# Design review: a minibinder against small ribosomal subunit protein bS20

Target, bS20: MQFEKYFSHLKISLNFAVRNKILKKEIQIMANHKATRKDVRQAAKRRDRNRYYGKTTRNAVRKLRTLTDEKAYDEALPGTISMIDKLAKRGIIHKNTAGNLKSKLAKKITLKPA

Starting binder: SEEIERESREAKAYLSENVDSVENAVAEAMFFGSLIDELGGEAGEELEDAYEDMFPILSMVRAGVDEPFTEEQLMTIRVVLRVLAQ

Here is the predicted structure of the unmutated complex.
Amino acid sequence: MQFEKYFSHLKISLNFAVRNKILKKEIQIMANHKATRKDVRQAAKRRDRNRYYGKTTRNAVRKLRTLTDEKAYDEALPGTISMIDKLAKRGIIHKNTAGNLKSKLAKKITLKPA
Amino acid sequence: SEEIERESREAKAYLSENVDSVENAVAEAMFFGSLIDELGGEAGEELEDAYEDMFPILSMVRAGVDEPFTEEQLMTIRVVLRVLAQ
């Protein structure tokens, strides 16, 4: 049960500025550790390929969720869903995770009525 | 070291019990969340990379890999799980 120490303080912050300051500090510690251990590795090539697919998919989801017109959303949705399916096919995310993402996109929760 | 091995066993036990919910939360945070953009700059880019690094970690957990996590992987797990707890 020692692992619960990582999850202590679940209600850590009341506002975004304090939360973000704490998170930026922790993220910077992680980044500094990675920078000081910069090694040349063959695994970096596979990691870069997966990052490319992940980043392009995130960008497509972000663009889709900025649309306010349902017709435009419906026209862009199949392409974004195809990108998510490819993440699962390539083994980048589990198929069940891809299903969850697609279900949430299909609900159009970010679309505002005109 | 011995502390890294202890933390690795504890993290692996937690992730093994929660692999599906953790992966879903990471994917939602990465693809639907706004924290990457709220932090912005280097911190946002590093967070996005950390989310992406979780997927191979969780794949190892699903496969039952017995090898301890590296210190880098443990830092990634710690930061991401703290972010998801917010």

Every gain, loss and unchanged result described here is a computational estimate, and the structures are likewise modelled rather than measured.

## Trial 1: E23→L

With E23→L in the binder's first helix, predicted affinity was far lower than for the starting design. The glutamate had hydrogen-bonded to target T97 and the backbone of H94. Leucine still touched those residues but could not form the bonds, suggesting that this site needed a polar partner more than nonpolar bulk.

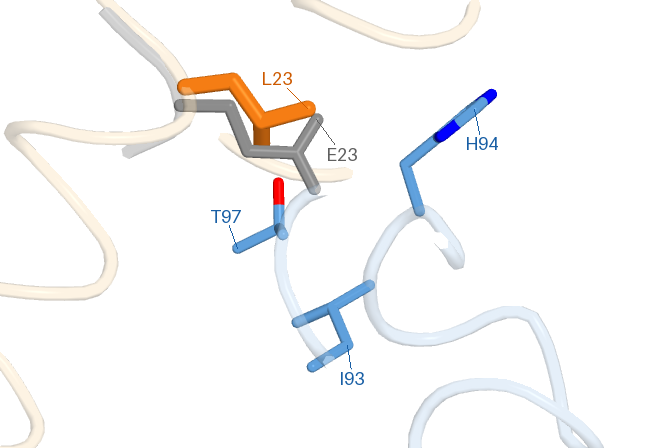
E23→L near target I93, H94 and T97, with the old side chain in gray, the new one in orange and target residues in blue. These views use one predicted model apiece and draw its polar contacts as dashes; the discussion ignores those that don't recur across predictions.

## Trial 2: A85→I

The substitution A85→I, at the end of helix 4, left computed binding about the same. Alanine had only grazed target L10, whereas the larger isoleucine reached target F3 and F7. Elsewhere, binder D53 lost its salt bridge to target R47. The added hydrophobic contact brought no net benefit, and alanine stayed.

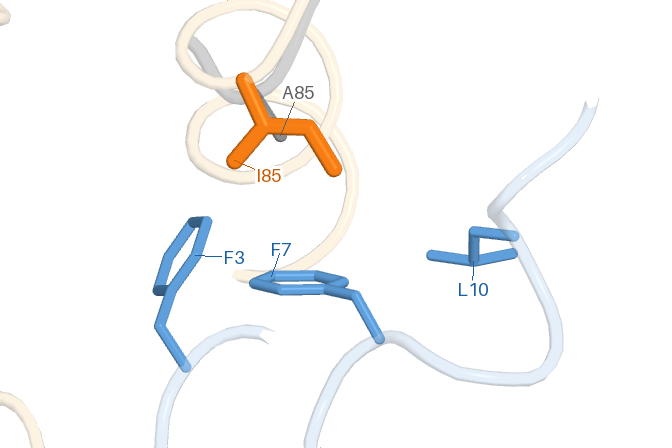
A85→I beside target F3, F7 and L10.

## Trial 3: A11→L

In helix 1, A11→L performed on a par with the starting design in silico and was not kept. Alanine had rested against target F3, while leucine, despite its size, found no consistent partner. That small contact probably contributed little.

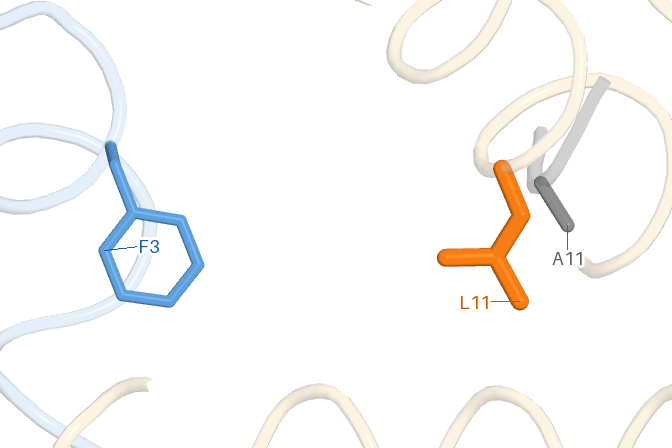
A11→L shown with target F3.

## Trial 4: F55→D

Computed binding went down sharply with F55→D in helix 3. The phenylalanine ring had lain against target I93, and the short, charged aspartate made no lasting contact in its place. Binder E23 also lost its hold on target H94 and T97, so the ring may have helped seat that neighboring polar site. New contacts from binder E46 to target K38 and from binder R82 to target L10 did not compensate.

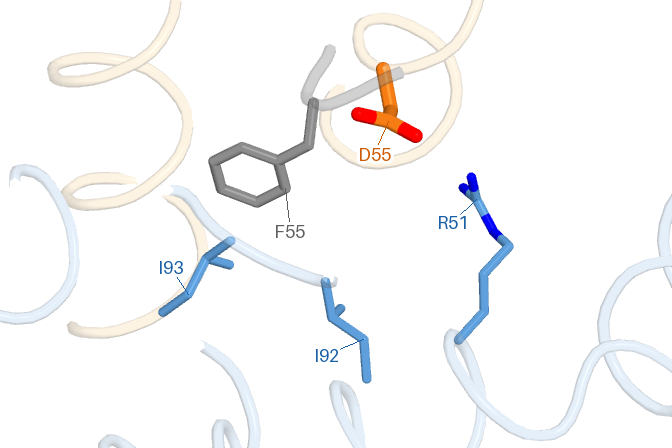
F55→D with target R51, I92 and I93.

## Trial 5: F31→N

The helix 1 substitution F31→N was predicted to destabilize the complex severely. Phenylalanine had nestled among target T57, R58, L87 and L101. The variant could not be placed reliably on the target, leaving its contacts unknown, but a small polar amide was plausibly a poor replacement for a ring in this largely nonpolar setting.

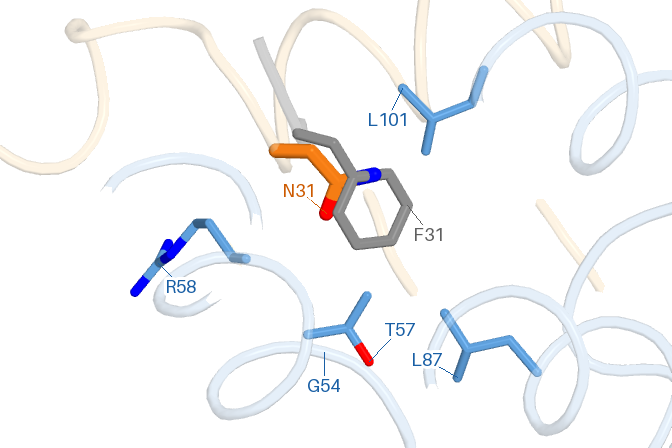
F31→N among target G54, T57, R58, L87 and L101.

## Trial 6: E7→M

Predicted affinity was essentially unchanged by E7→M, early in helix 1. Glutamate had no regular partner, while methionine touched target M1. Binder N24 also replaced E28 in hydrogen bonding to target N100, and binder R82 met target L10. Contact with the very tip of the target chain seemed to offer little, and E7 was retained.

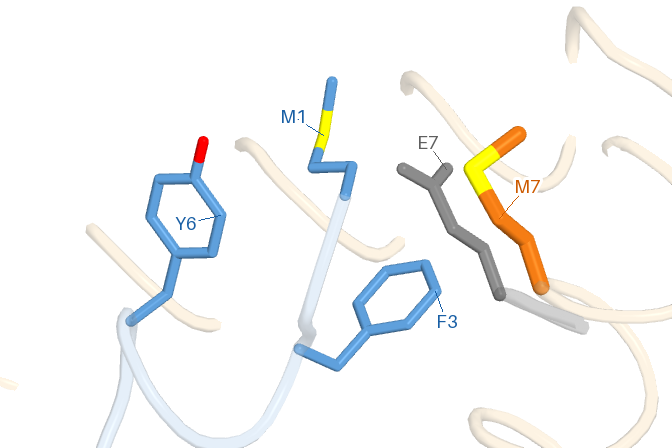
E7→M near target M1, F3 and Y6.

## Trial 7: R82→Q

R82→Q in helix 4 was neutral in silico and was not adopted. Arginine had leaned on target E26 and formed a salt bridge with it; the uncharged glutamine lay against target L10 and L23 instead. Either the ion pair was worth little or the new packing offset its loss.

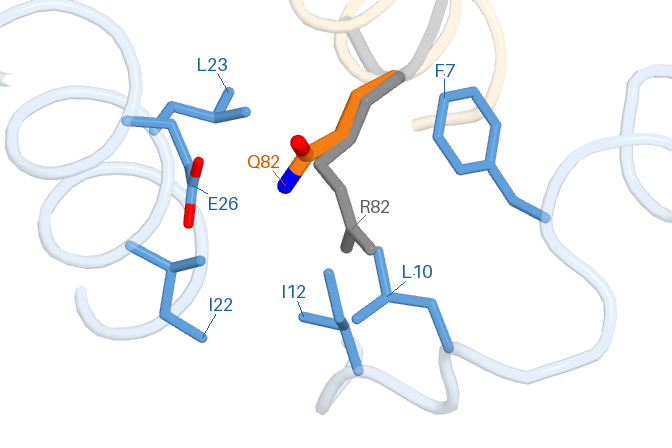
R82→Q with target F7, L10, I12, I22, L23 and E26.

## Trial 8: A11→S

Computed binding held level with A11→S in helix 1. Serine gave up alanine's contact with target F3, as leucine had. With a small polar residue and a larger hydrophobic one both tolerated, the contact appeared dispensable. The starting sequence remained the working design.

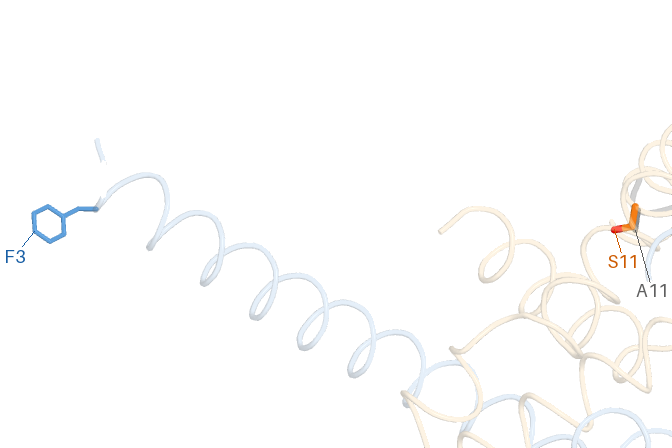
A11→S alongside target F3.

## Trial 9: S34→D

S34→D, at the start of helix 2, outperformed the working design in silico and was carried forward. Serine had not engaged the target consistently, but aspartate formed salt bridges with target R65 and K112. Placing a negative charge beside these basic residues was the likely source of the gain. Meanwhile, binder F32 picked up target T110, binder N24 lost its hydrogen bond to target T97, and binder E71 lost contact with target H33.

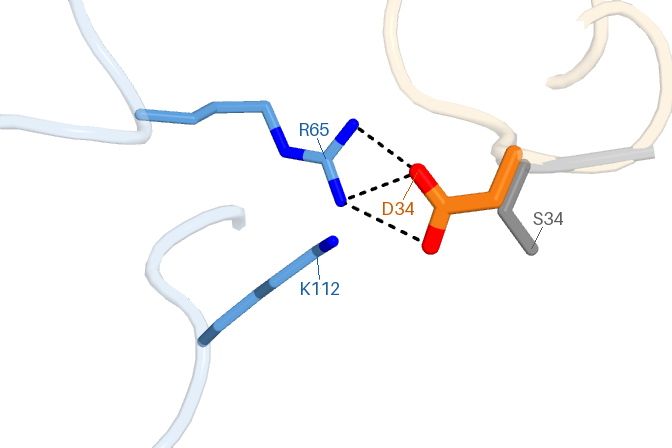
S34→D with target R65 and K112.

## Trial 10: E23→T

Against the new working design, E23→T in helix 1 underperformed by a wide margin in silico. Threonine stayed in contact with target T97 but lost the hydrogen bonds to it and to the H94 backbone. Restored contacts at binder N24 and E71 did not rescue it. Taken with the leucine result, this suggested that polarity alone was insufficient, and that glutamate's reach and carboxylate mattered.

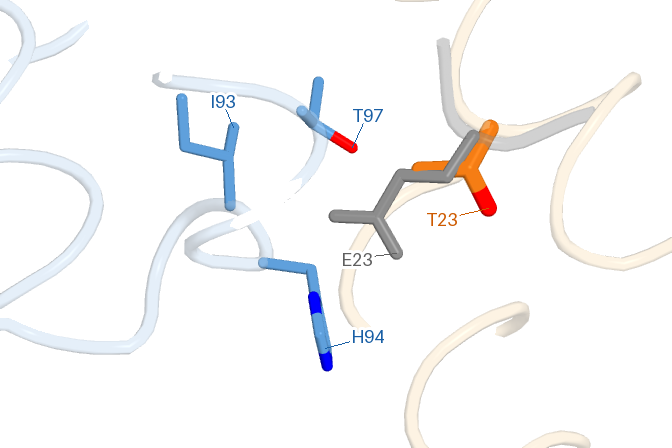
E23→T beside target I93, H94 and T97.

## Trial 11: F32→E

Predicted affinity was lower with F32→E at the end of helix 1, so phenylalanine stayed. Its ring had contacted target V61, L101, K104, L105 and T110, while its backbone hydrogen-bonded to R65. Glutamate formed salt bridges with target R65 and K104 but packed against only R65 and L101. Binder A27 also lost target L101, and binder D34 lost its bridge to R65. The new acid probably sacrificed hydrophobic coverage while competing for an arginine that was already paired.

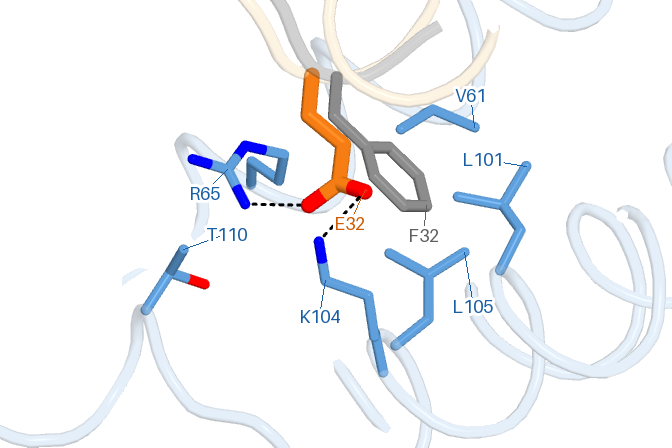
F32→E among target V61, R65, L101, K104, L105 and T110.

## Trial 12: E52→M

Computed binding went up with E52→M in helix 3, which joined S34→D in the working design. Glutamate had both touched target R51 and paired with its charge. Methionine gave up the salt bridge, kept the packing and reached target G54, where the absence of a side chain leaves backbone open to a flexible nonpolar group.

Nearby, target R58 gained packing from binder M30 and a backbone hydrogen bond with binder G33. The hydrogen bond to target N100 passed from binder E28 to N24, and binder F32 lost target T110. A closer fit around target G54 and R58 may have accounted for the improvement.

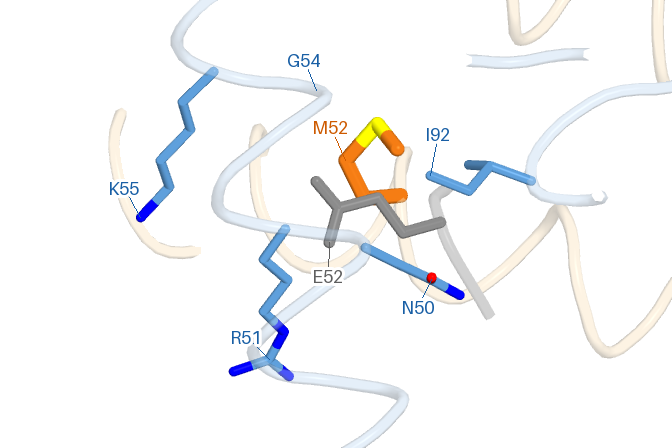
E52→M with target N50, R51, G54, K55 and I92.

## Trial 13: E46→V

E46→V in helix 3 was predicted neither to stabilize nor to destabilize the complex appreciably, and was left out. Glutamate had touched target A31, and valine added target I27 and M30. Binder E38 also reached target F16, and binder D49 paired with target K34. These contacts did not explain why no gain followed.

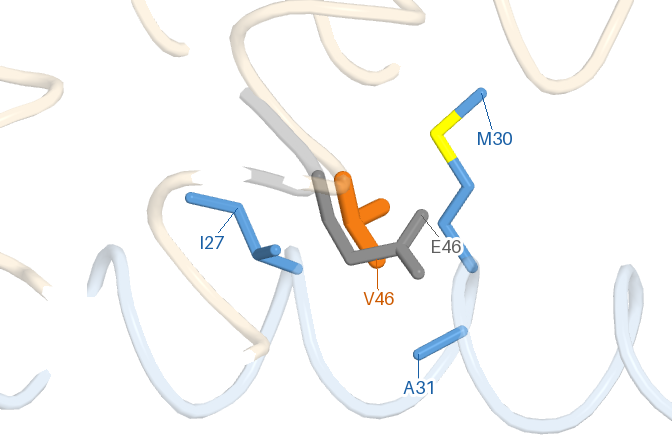
E46→V near target I27, M30 and A31.

## Trial 14: A85→L

With A85→L in helix 4, predicted affinity stayed close to that of the working design. Alanine had no persistent contact in this background, and leucine reached target L10. Binder E7, Y14 and E72 gained contacts with target Y6, F7 and K34, respectively. As with isoleucine, extra bulk near the target's N-terminus appeared to add little, and alanine was kept.

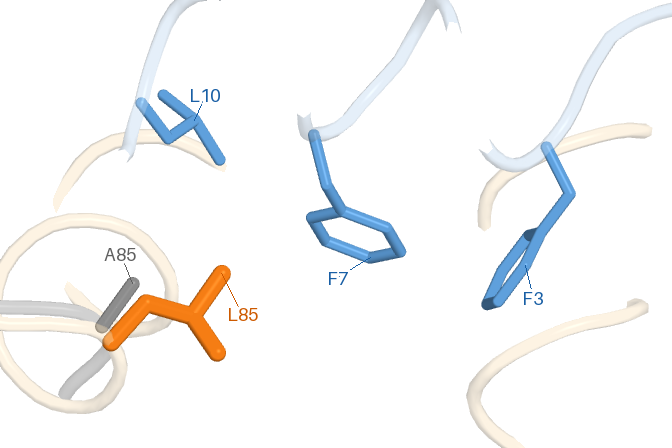
A85→L alongside target F3, F7 and L10.

## Trial 15: F55→V

The helix 3 variant F55→V underperformed the working design in silico and was set aside. Valine touched target I92 in place of I93, and binder N24 regained its hydrogen bond to target T97. Valine and aspartate both lost I93, which suggested that the position needed phenylalanine's size as well as its nonpolar character.

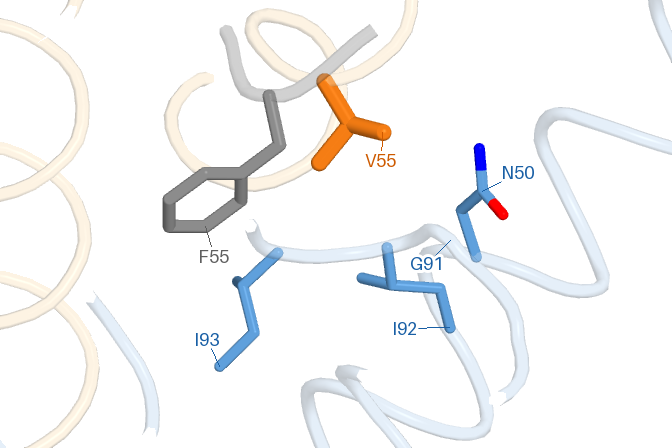
F55→V with target N50, G91, I92 and I93.

## Trial 16: L84→M

L84→M in helix 4 made no appreciable difference to computed binding and was not retained. Neither side chain held a contact with the target, consistent with a conservative exchange outside the interface.

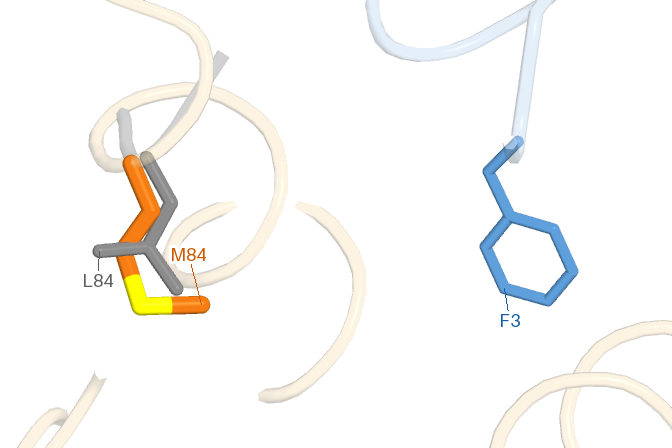
L84→M shown with target F3.

## The S34→D/E52→M design

The best design overall carried S34→D/E52→M and far outperformed the starting binder in silico, with a confidently modelled interface.

Final sequence: SEEIERESREAKAYLSENVDSVENAVAEAMFFGDLIDELGGEAGEELEDAYMDMFPILSMVRAGVDEPFTEEQLMTIRVVLRVLAQ

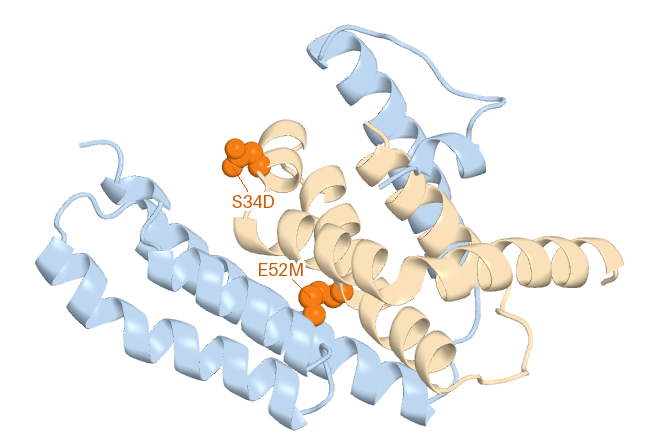
The whole final complex, with the target in pale blue, the binder in pale orange and the S34→D/E52→M side chains as orange spheres.

## What bS20 wants from a binder

The predictions favored large hydrophobic side chains set within an acidic surface. Binder F31 and F32 covered the target patch around V61, L87, L101 and L105, while binder F55 met target I93. Position 23 did best with glutamate, which hydrogen-bonded to target T97 and the H94 backbone. At position 52, methionine lying along target R51 and G54 was preferred to a salt-bridging glutamate.

Aspartate was favored over serine at binder position 34, although its salt bridges were absent from the final model, leaving their role uncertain. Binder E28, D37, E38, D49 and D53 also paired with basic target residues, but were never varied.

The predictions argued against replacing the interface phenylalanines with smaller or polar residues, even to gain salt bridges, and against giving up the hydrogen bonds of E23. They were indifferent to the substitutions tried at binder positions 7, 11, 46, 82, 84 and 85, where even added contacts left predicted affinity about the same.